The starting design is a 63-residue minibinder that lays its second strand alongside a strand of its target, a thioredoxin family protein from Thermodesulfobacteriota. All structures and binding outcomes here are computed predictions, with no experiment behind them.

Target sequence: MDAATSRTIRIGNMNIGLIGLDIAINTAVAQQLTEAEAMDFLYREVKKRNYIPAAMEEQYKIALFKEYARHLRGENSGINGLVIRIFGPGCVSCNGLQKLVIEVLAKMDIAADIEQIHDPDEIGRAGILQTPALMINNELKSCGLLPTRAEIEQWIRELRD

Starting binder: PPYLVVKIGGGQLIFPDFDFDPEEAAKSLKPFFDNDDDAKRLKAALAAAKKDDGVRIVDLDDR

In silico complex, binder last:
């Protein structure tokens, strides 16, 4: 059964099964790849057996980066449950905000779960009136205005005590 | 939740917890295809199928 060898990652609001991901992760660990190196390696490996739309290449790579980081930490131990959500229709600003958050987390040497929420109904239920919006651990930190790196760092530090 | 495997482009696209809610399905599936026709073909195949709580395989490479 093809699904017996798949490992699940989350892309947007969907869980996606990737055949060969477990084997690729084990290989990347054995080769001692950094998280950035593993992202490209894992993408190339999973693309061999899995259909990946060209428009979602970045989203798959980001999800693979997160999964490798989670695997290295022993899975499900996330940094004190740090979850970052970015709400918006998937525009350039939304992707830019996600890259900014990743850069801040990397500078602080912190891993977190990062999700983009594109569904208009989900955005409306969250009470978000302007996008892109940034939510950290279920607290809305900004909407309509792009935060600075310093603001994002400060908000993350506040959660660490 | 149903397990959906789509055979497409010589590979597989796997949704391990796919929910057959029509509104969710329509919104969720479209971004995962480079070609709108492939997404439409999948939607048509799912609409023709009876509800199933097991594994579903759809072959979009088979003409």
């Amino acid at each position: 059964m093809d699904a017996a060898t798949s490992r699940t990652i989350r892309i947007g609001n969907m869980n996606i099964g990737l055949i060969g991901l477990d084997i690729a992760i084990n290989t990347a660990v054995a080769q001692q790849l950094t998280e950035a190196e593993a992202m490209d390696f894992l993408y190339r490996e999973v693309k061999k057996r899995n259909y990946i739309p060209a428009a979602m290449e970045e989203q798959y790579k980001i999800a693979l980066f997160k999964e490798y980081a989670r695997h290295l930490r022993g899975e499900n131990s996330g940094i004190n449950g740090l979850v970052i959500r970015i709400f918006g229709p998937g525009c350039v600003s939304c992707n830019g905000l996600q890259k900014l958050v990743i850069e801040v987390l990397a500078k602080m040497d912190i891993a977190a779960d990062i999700e983009q929420i594109h569904d208009p109904d989900e955005i409306g239920r969250a009470g978000i009136l302007q996008t892109p919006a940034l939510m950290i651990n279920n607290e809305l930190k900004s909407c309509g205005l792009l935060p600075t790196r310093a603001e994002i760092e400060q908000w993350i530090r506040e959660l660490r005590d | 939740p149903p397990y959906l495997v789509v055979k497409i482009g010589g590979g597989q696209l796997i949704f391990p917890d796919f929910d057959f809610d029509p509104e969710e399905a329509a919104k969720s599936l479209k971004p995962f295809f480079d070609n709108d026709d492939d997404a439409k073909r999948l939607k048509a195949a799912l609409a023709a199928a009876k509800k199933d709580d097991g594994v579903r395989i759809v072959d979009l490479d088979d003409r």

Backbone hydrogen bonds join binder Q12 to target R49 and Y51, and binder I14 to target G17. Binder F15 and F32 share a hydrophobic patch around target M14 and I16, while binder I8 and L13 lean on target Y51. Each trial edits the reference, meaning the best binder so far.

Trial 1 makes I8L/D17Y, and predicted affinity is neither clearly gained nor lost. Leucine rests on target Y51 as isoleucine did, while the new tyrosine gives up the aspartate's hydrogen bond to target N15. That bond seems dispensable in this setting. The starting design remains the reference.

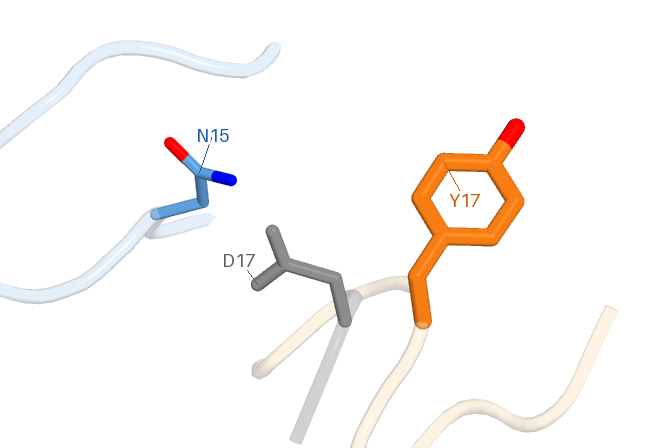
D17Y beside target N15, with the old side chain in gray, the new one in orange and the target in blue. Throughout, dashed lines are the polar contacts of just the one model drawn; the description keeps to bonds found in a majority of the models.

In trial 2, Q12K/F15N/F32L/D34V loses heavily to the reference on predicted affinity. The variant cannot be placed reliably, so its contacts are unknown. The edits strip the aromatic rings from the patch at target M14 and I16 and remove the aspartate that bonded to the backbone of target A54. Either could hurt, but their effects cannot be separated.

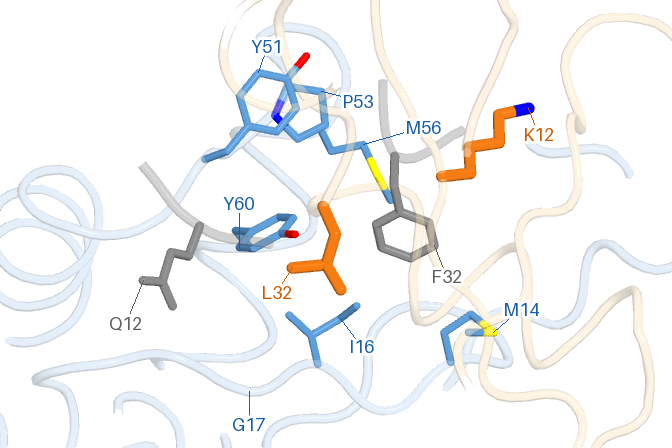
F32L and Q12K, laid onto the earlier pose, near target M14, I16, Y51 and M56.

For trial 3, G11R/L13F/I14H/K27A, the computed binding call is a large loss. Again no dependable pose emerges. Binder L13 had rested on target Y51, and binder I14 on target G17 and I19. A bulkier ring and a more polar side chain may fit poorly along this closely paired strand.

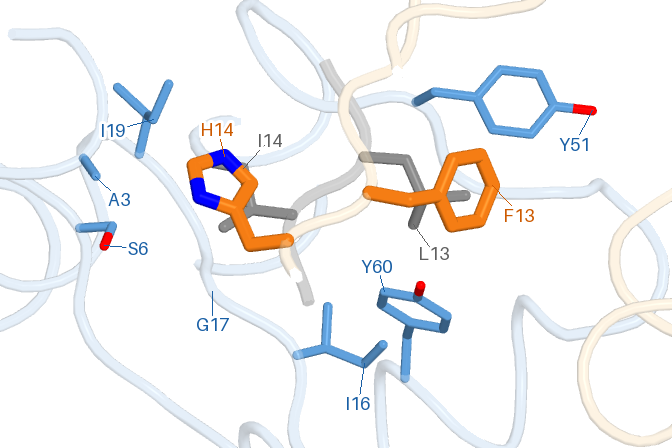
I14H and L13F, laid onto the earlier pose, near target G17, I19 and Y51.

Trial 4 tries D17M/F33R, and predicted affinity goes down sharply. Methionine cannot reproduce the aspartate's bond to target N15, and arginine puts a charge where phenylalanine grazed target Y51 and P53. With the variant's placement uncertain, these modest contacts do not explain so large a drop.

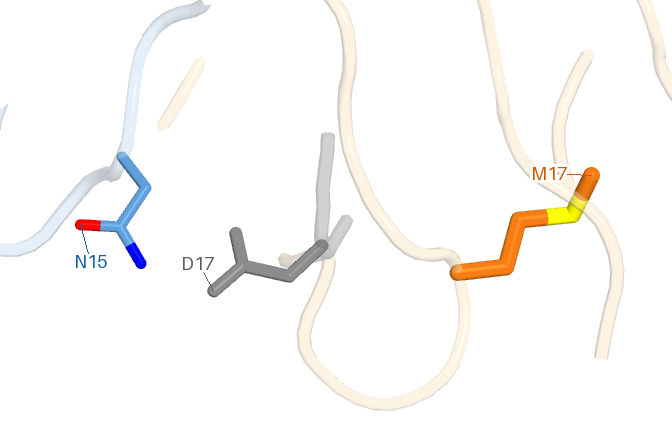
D17M, laid onto the earlier pose, beside target N15.

In trial 5, the modelled interaction of I14M/F32E loses a great deal of strength, and the pose is unresolved. Binder I14 had lain against target G17 and I19, and binder F32 among target I11, M14, I16 and M56. Burying a glutamate in that greasy pocket would probably be costly, though losing the strand-favoring isoleucine may also matter.

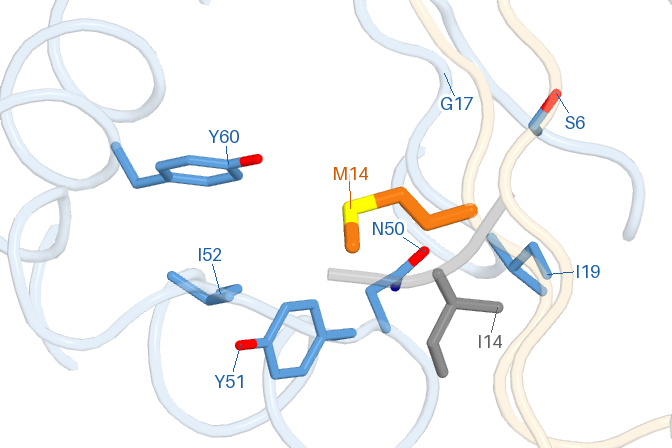
I14M among target S6, G17, I19 and Y51.

Trial 6 makes Y3W/G11K, and as a result predicted affinity is gained. Glycine only brushed target R49 and Y51. Lysine stretches along target K48, R49, N50 and Y51 and hydrogen-bonds to the backbone of target K47. Its long chain offers packing surface, and its amine suits a backbone carbonyl.

The tryptophan keeps the tyrosine's contact with target A3 but drops its bond to target S6. Lysine therefore looks the likelier contributor, although neither edit is tested alone. Both enter the reference.

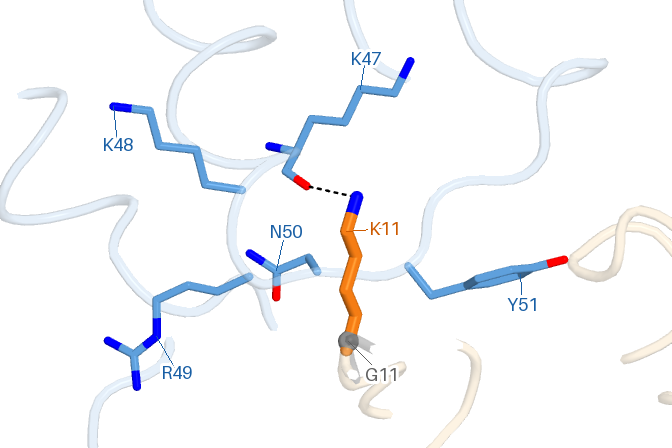
G11K alongside target K47, K48, R49, N50 and Y51.

In trial 7, V5I/D21S/K27R/K43R wins on predicted affinity. Binder position 5 trades a glancing touch on target M1 and A3 for one on target Q98 and I102, and the other edited sites make no lasting contact before or after. Elsewhere, binder K7 and Q12 gain hydrogen bonds to target N95 and Q98, respectively. The binder may be settling differently, though the contacts do not show which edit causes it. All four edits carry forward.

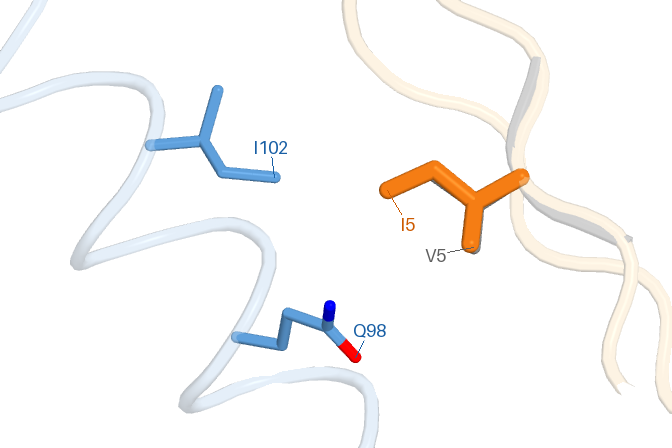
V5I near target Q98 and I102, with the old binder laid onto the new pose.

For trial 8, I8V/D17G/F32Y/D34M, the computed binding call is a loss. Valine still meets target Y51, and tyrosine keeps the pocket contacts while adding hydrogen bonds to the backbone of target I11, N13 and M14. Methionine, however, loses the aspartate's bond to target A54. That loss, the cost of burying a hydroxyl or the floppiness of glycine could outweigh the new bonds.

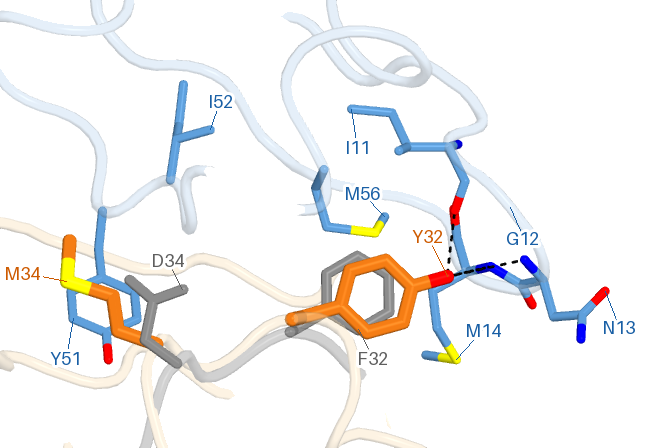
F32Y and D34M with target I11, N13, M14, Y51 and M56.

Trial 9 tries I5V/D17A/F33L/D59G, and predicted affinity goes down. These sites touch the target lightly at most, and leucine skims target Y51 and P53 as phenylalanine did. The cost may be indirect, since binder W3 leaves target T5 and I102, and binder K7 loses its bond to target N95.

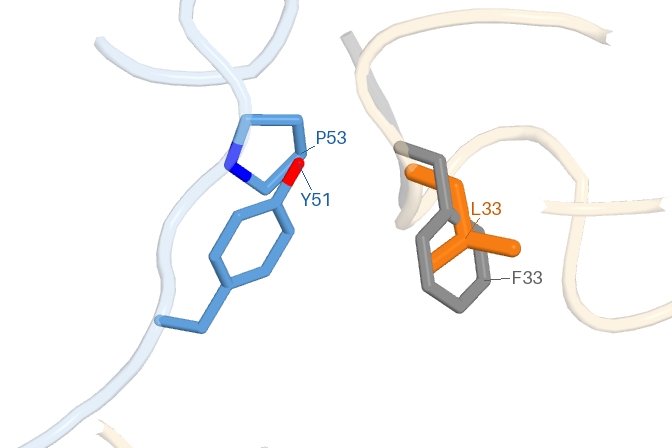
F33L beside target Y51 and P53.

In trial 10, the modelled interaction of F18Y/F32M loses strength against the reference. Binder position 18 lets go of target M14. Methionine at binder position 32 keeps target M14 and I16 and reaches target Y60, but abandons target I11 and M56. A flexible chain may fill this pocket less well than a flat ring.

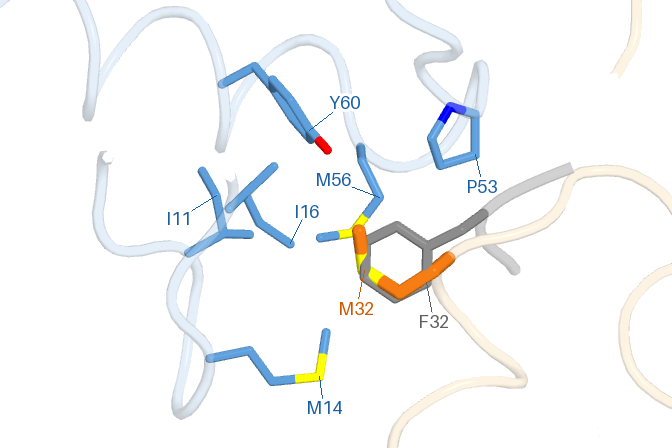
F32M among target I11, M14, I16, M56 and Y60.

Trial 11 makes I8Y/P31A/F32H/I57T, and predicted affinity is lost. The new tyrosine and alanine preserve the old contacts. Histidine, smaller and more polar than phenylalanine, holds only target I16 and M56, while threonine gives up the isoleucine's packing against target N95, Q98 and K99. Thinner hydrophobic coverage at either site is a plausible cause.

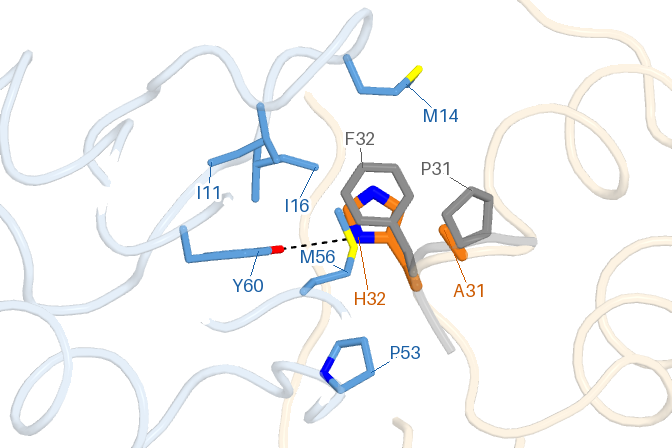
F32H and P31A near target I11, M14, I16, P53 and M56.

In trial 12, P16Q/S28N beats the reference on predicted affinity. Proline sat against target T8, N15, I16 and G17, but it has no backbone NH to donate. Glutamine pairs backbone to backbone with target N15, bonds to the backbone of target S6 and stays against target T8.

The asparagine loses the serine's bond to target N13 and its contact with target M14. Longer strand pairing is thus the likelier explanation, though the edits are only seen together. Both join the reference.

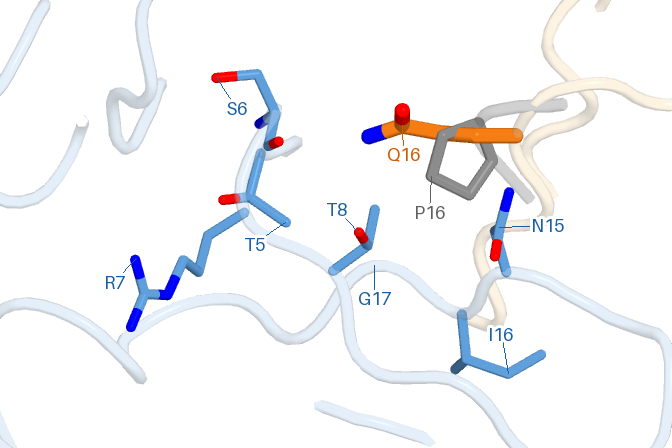
P16Q with target S6, T8, N15, I16 and G17.

For trial 13, L13D/F20W, the computed binding call is a large loss. The partners are unchanged: binder position 13 touches target Y51, and binder position 20 touches target M14. The contacts alone do not explain the result, but pressing a carboxylate against an aromatic ring may carry a steep cost in lost hydration. The larger tryptophan could contribute too.

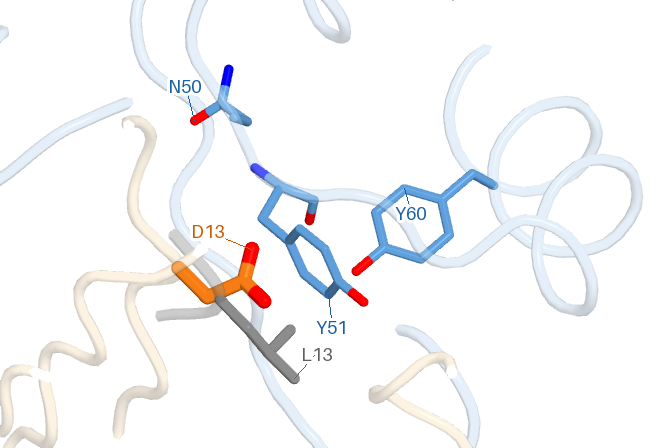
L13D beside target N50, Y51 and Y60.

Trial 14 tries K7H/Q12V/F15Q/D52E, and predicted affinity goes down. Valine preserves the backbone bonds to target R49 and Y51. Histidine, though, loses the salt bridge that binder K7 now makes with target D2, and glutamine at binder position 15 keeps target M14 but misses target I16. The lost charge pair and the lost ring are both reasonable suspects.

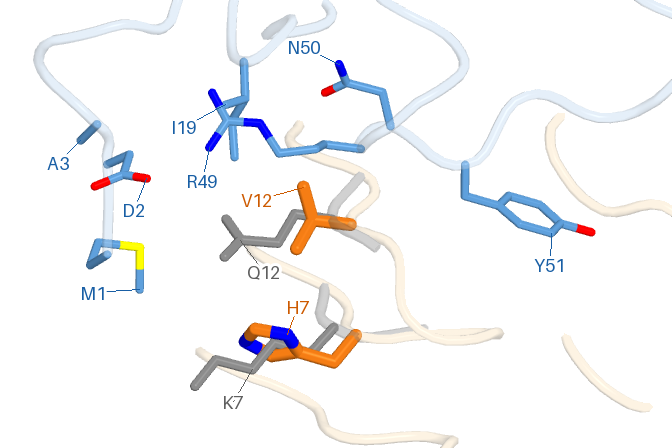
Q12V and K7H with target D2, A3, I19, R49 and Y51.

In trial 15, the modelled interaction of D17M/D37E loses strength. Methionine forfeits the hydrogen bond to target N15, while binder position 37 stays off the interface. D17Y shed the same bond without a clear penalty, so this may be only part of the story. Binder W3, Q16 and V55 also lose contact with target T5, T8 and K99, respectively.

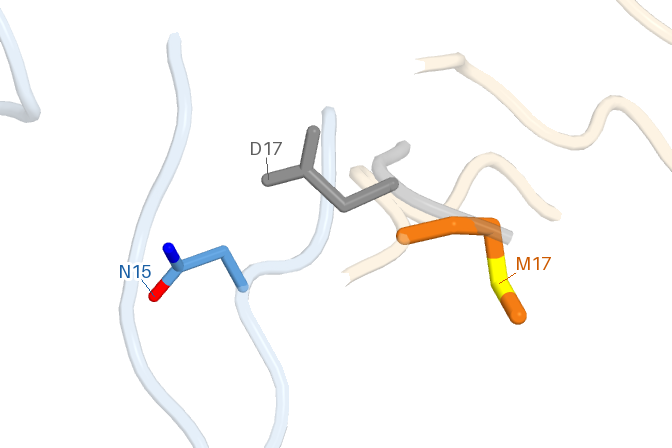
D17M beside target N15.

Trial 16 makes K11N/F15M, at a cost in predicted affinity. Asparagine still lies along target R49, N50 and Y51 but no longer reaches target K47 or K48, and binder Q12 loses its backbone bond to target R49. Methionine retains target M14 and I16. This suggests that the lysine's length matters, although removing the phenylalanine ring may share the blame.

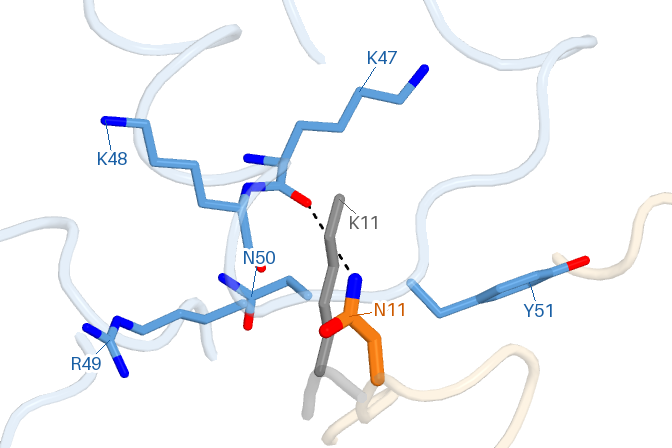
K11N alongside target K47, K48, R49, N50 and Y51.

The best design overall comes from trial 12 and carries Y3W/V5I/G11K/P16Q/D21S/K27R/S28N/K43R. It is predicted to bind far better than the start, and its interface is modelled with confidence.

Final binder: PPWLIVKIGGKQLIFQDFDFSPEEAARNLKPFFDNDDDAKRLRAALAAAKKDDGVRIVDLDDR

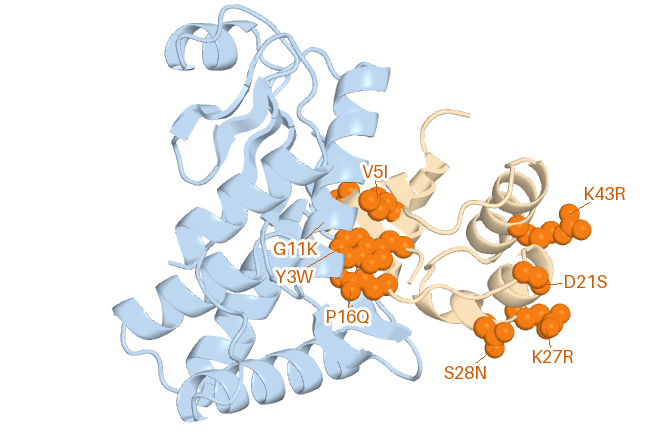
The whole final complex, with the target in pale blue, the binder in pale orange and side chains that differ from the start as orange spheres.

Against this target, the predictions favor a binder strand with well-satisfied backbone bonds: binder Q12 to target R49 and Y51, binder I14 to target G17, and glutamine rather than proline at binder position 16 to pair with target N15. Beside that strand they favor hydrophobic side chains, with binder F15 and F32 on the patch around target M14 and I16, and binder I8 and L13 on target Y51. At the rim they favor polar groups with suitable reach: binder K11 to the backbone of target K47, binder K7 to target D2, and binder D34 to the backbone of target A54.

Because every trial combines edits, the warnings are inferences. The predictions disfavor acidic residues at binder positions 13 and 32, and every variant that replaces binder F15, F32, F33 or D34 fares worse. Extra hydrogen bonds do not guarantee a predicted gain, so the safer course is to extend the strand pairing and the rim while leaving the hydrophobic contacts intact.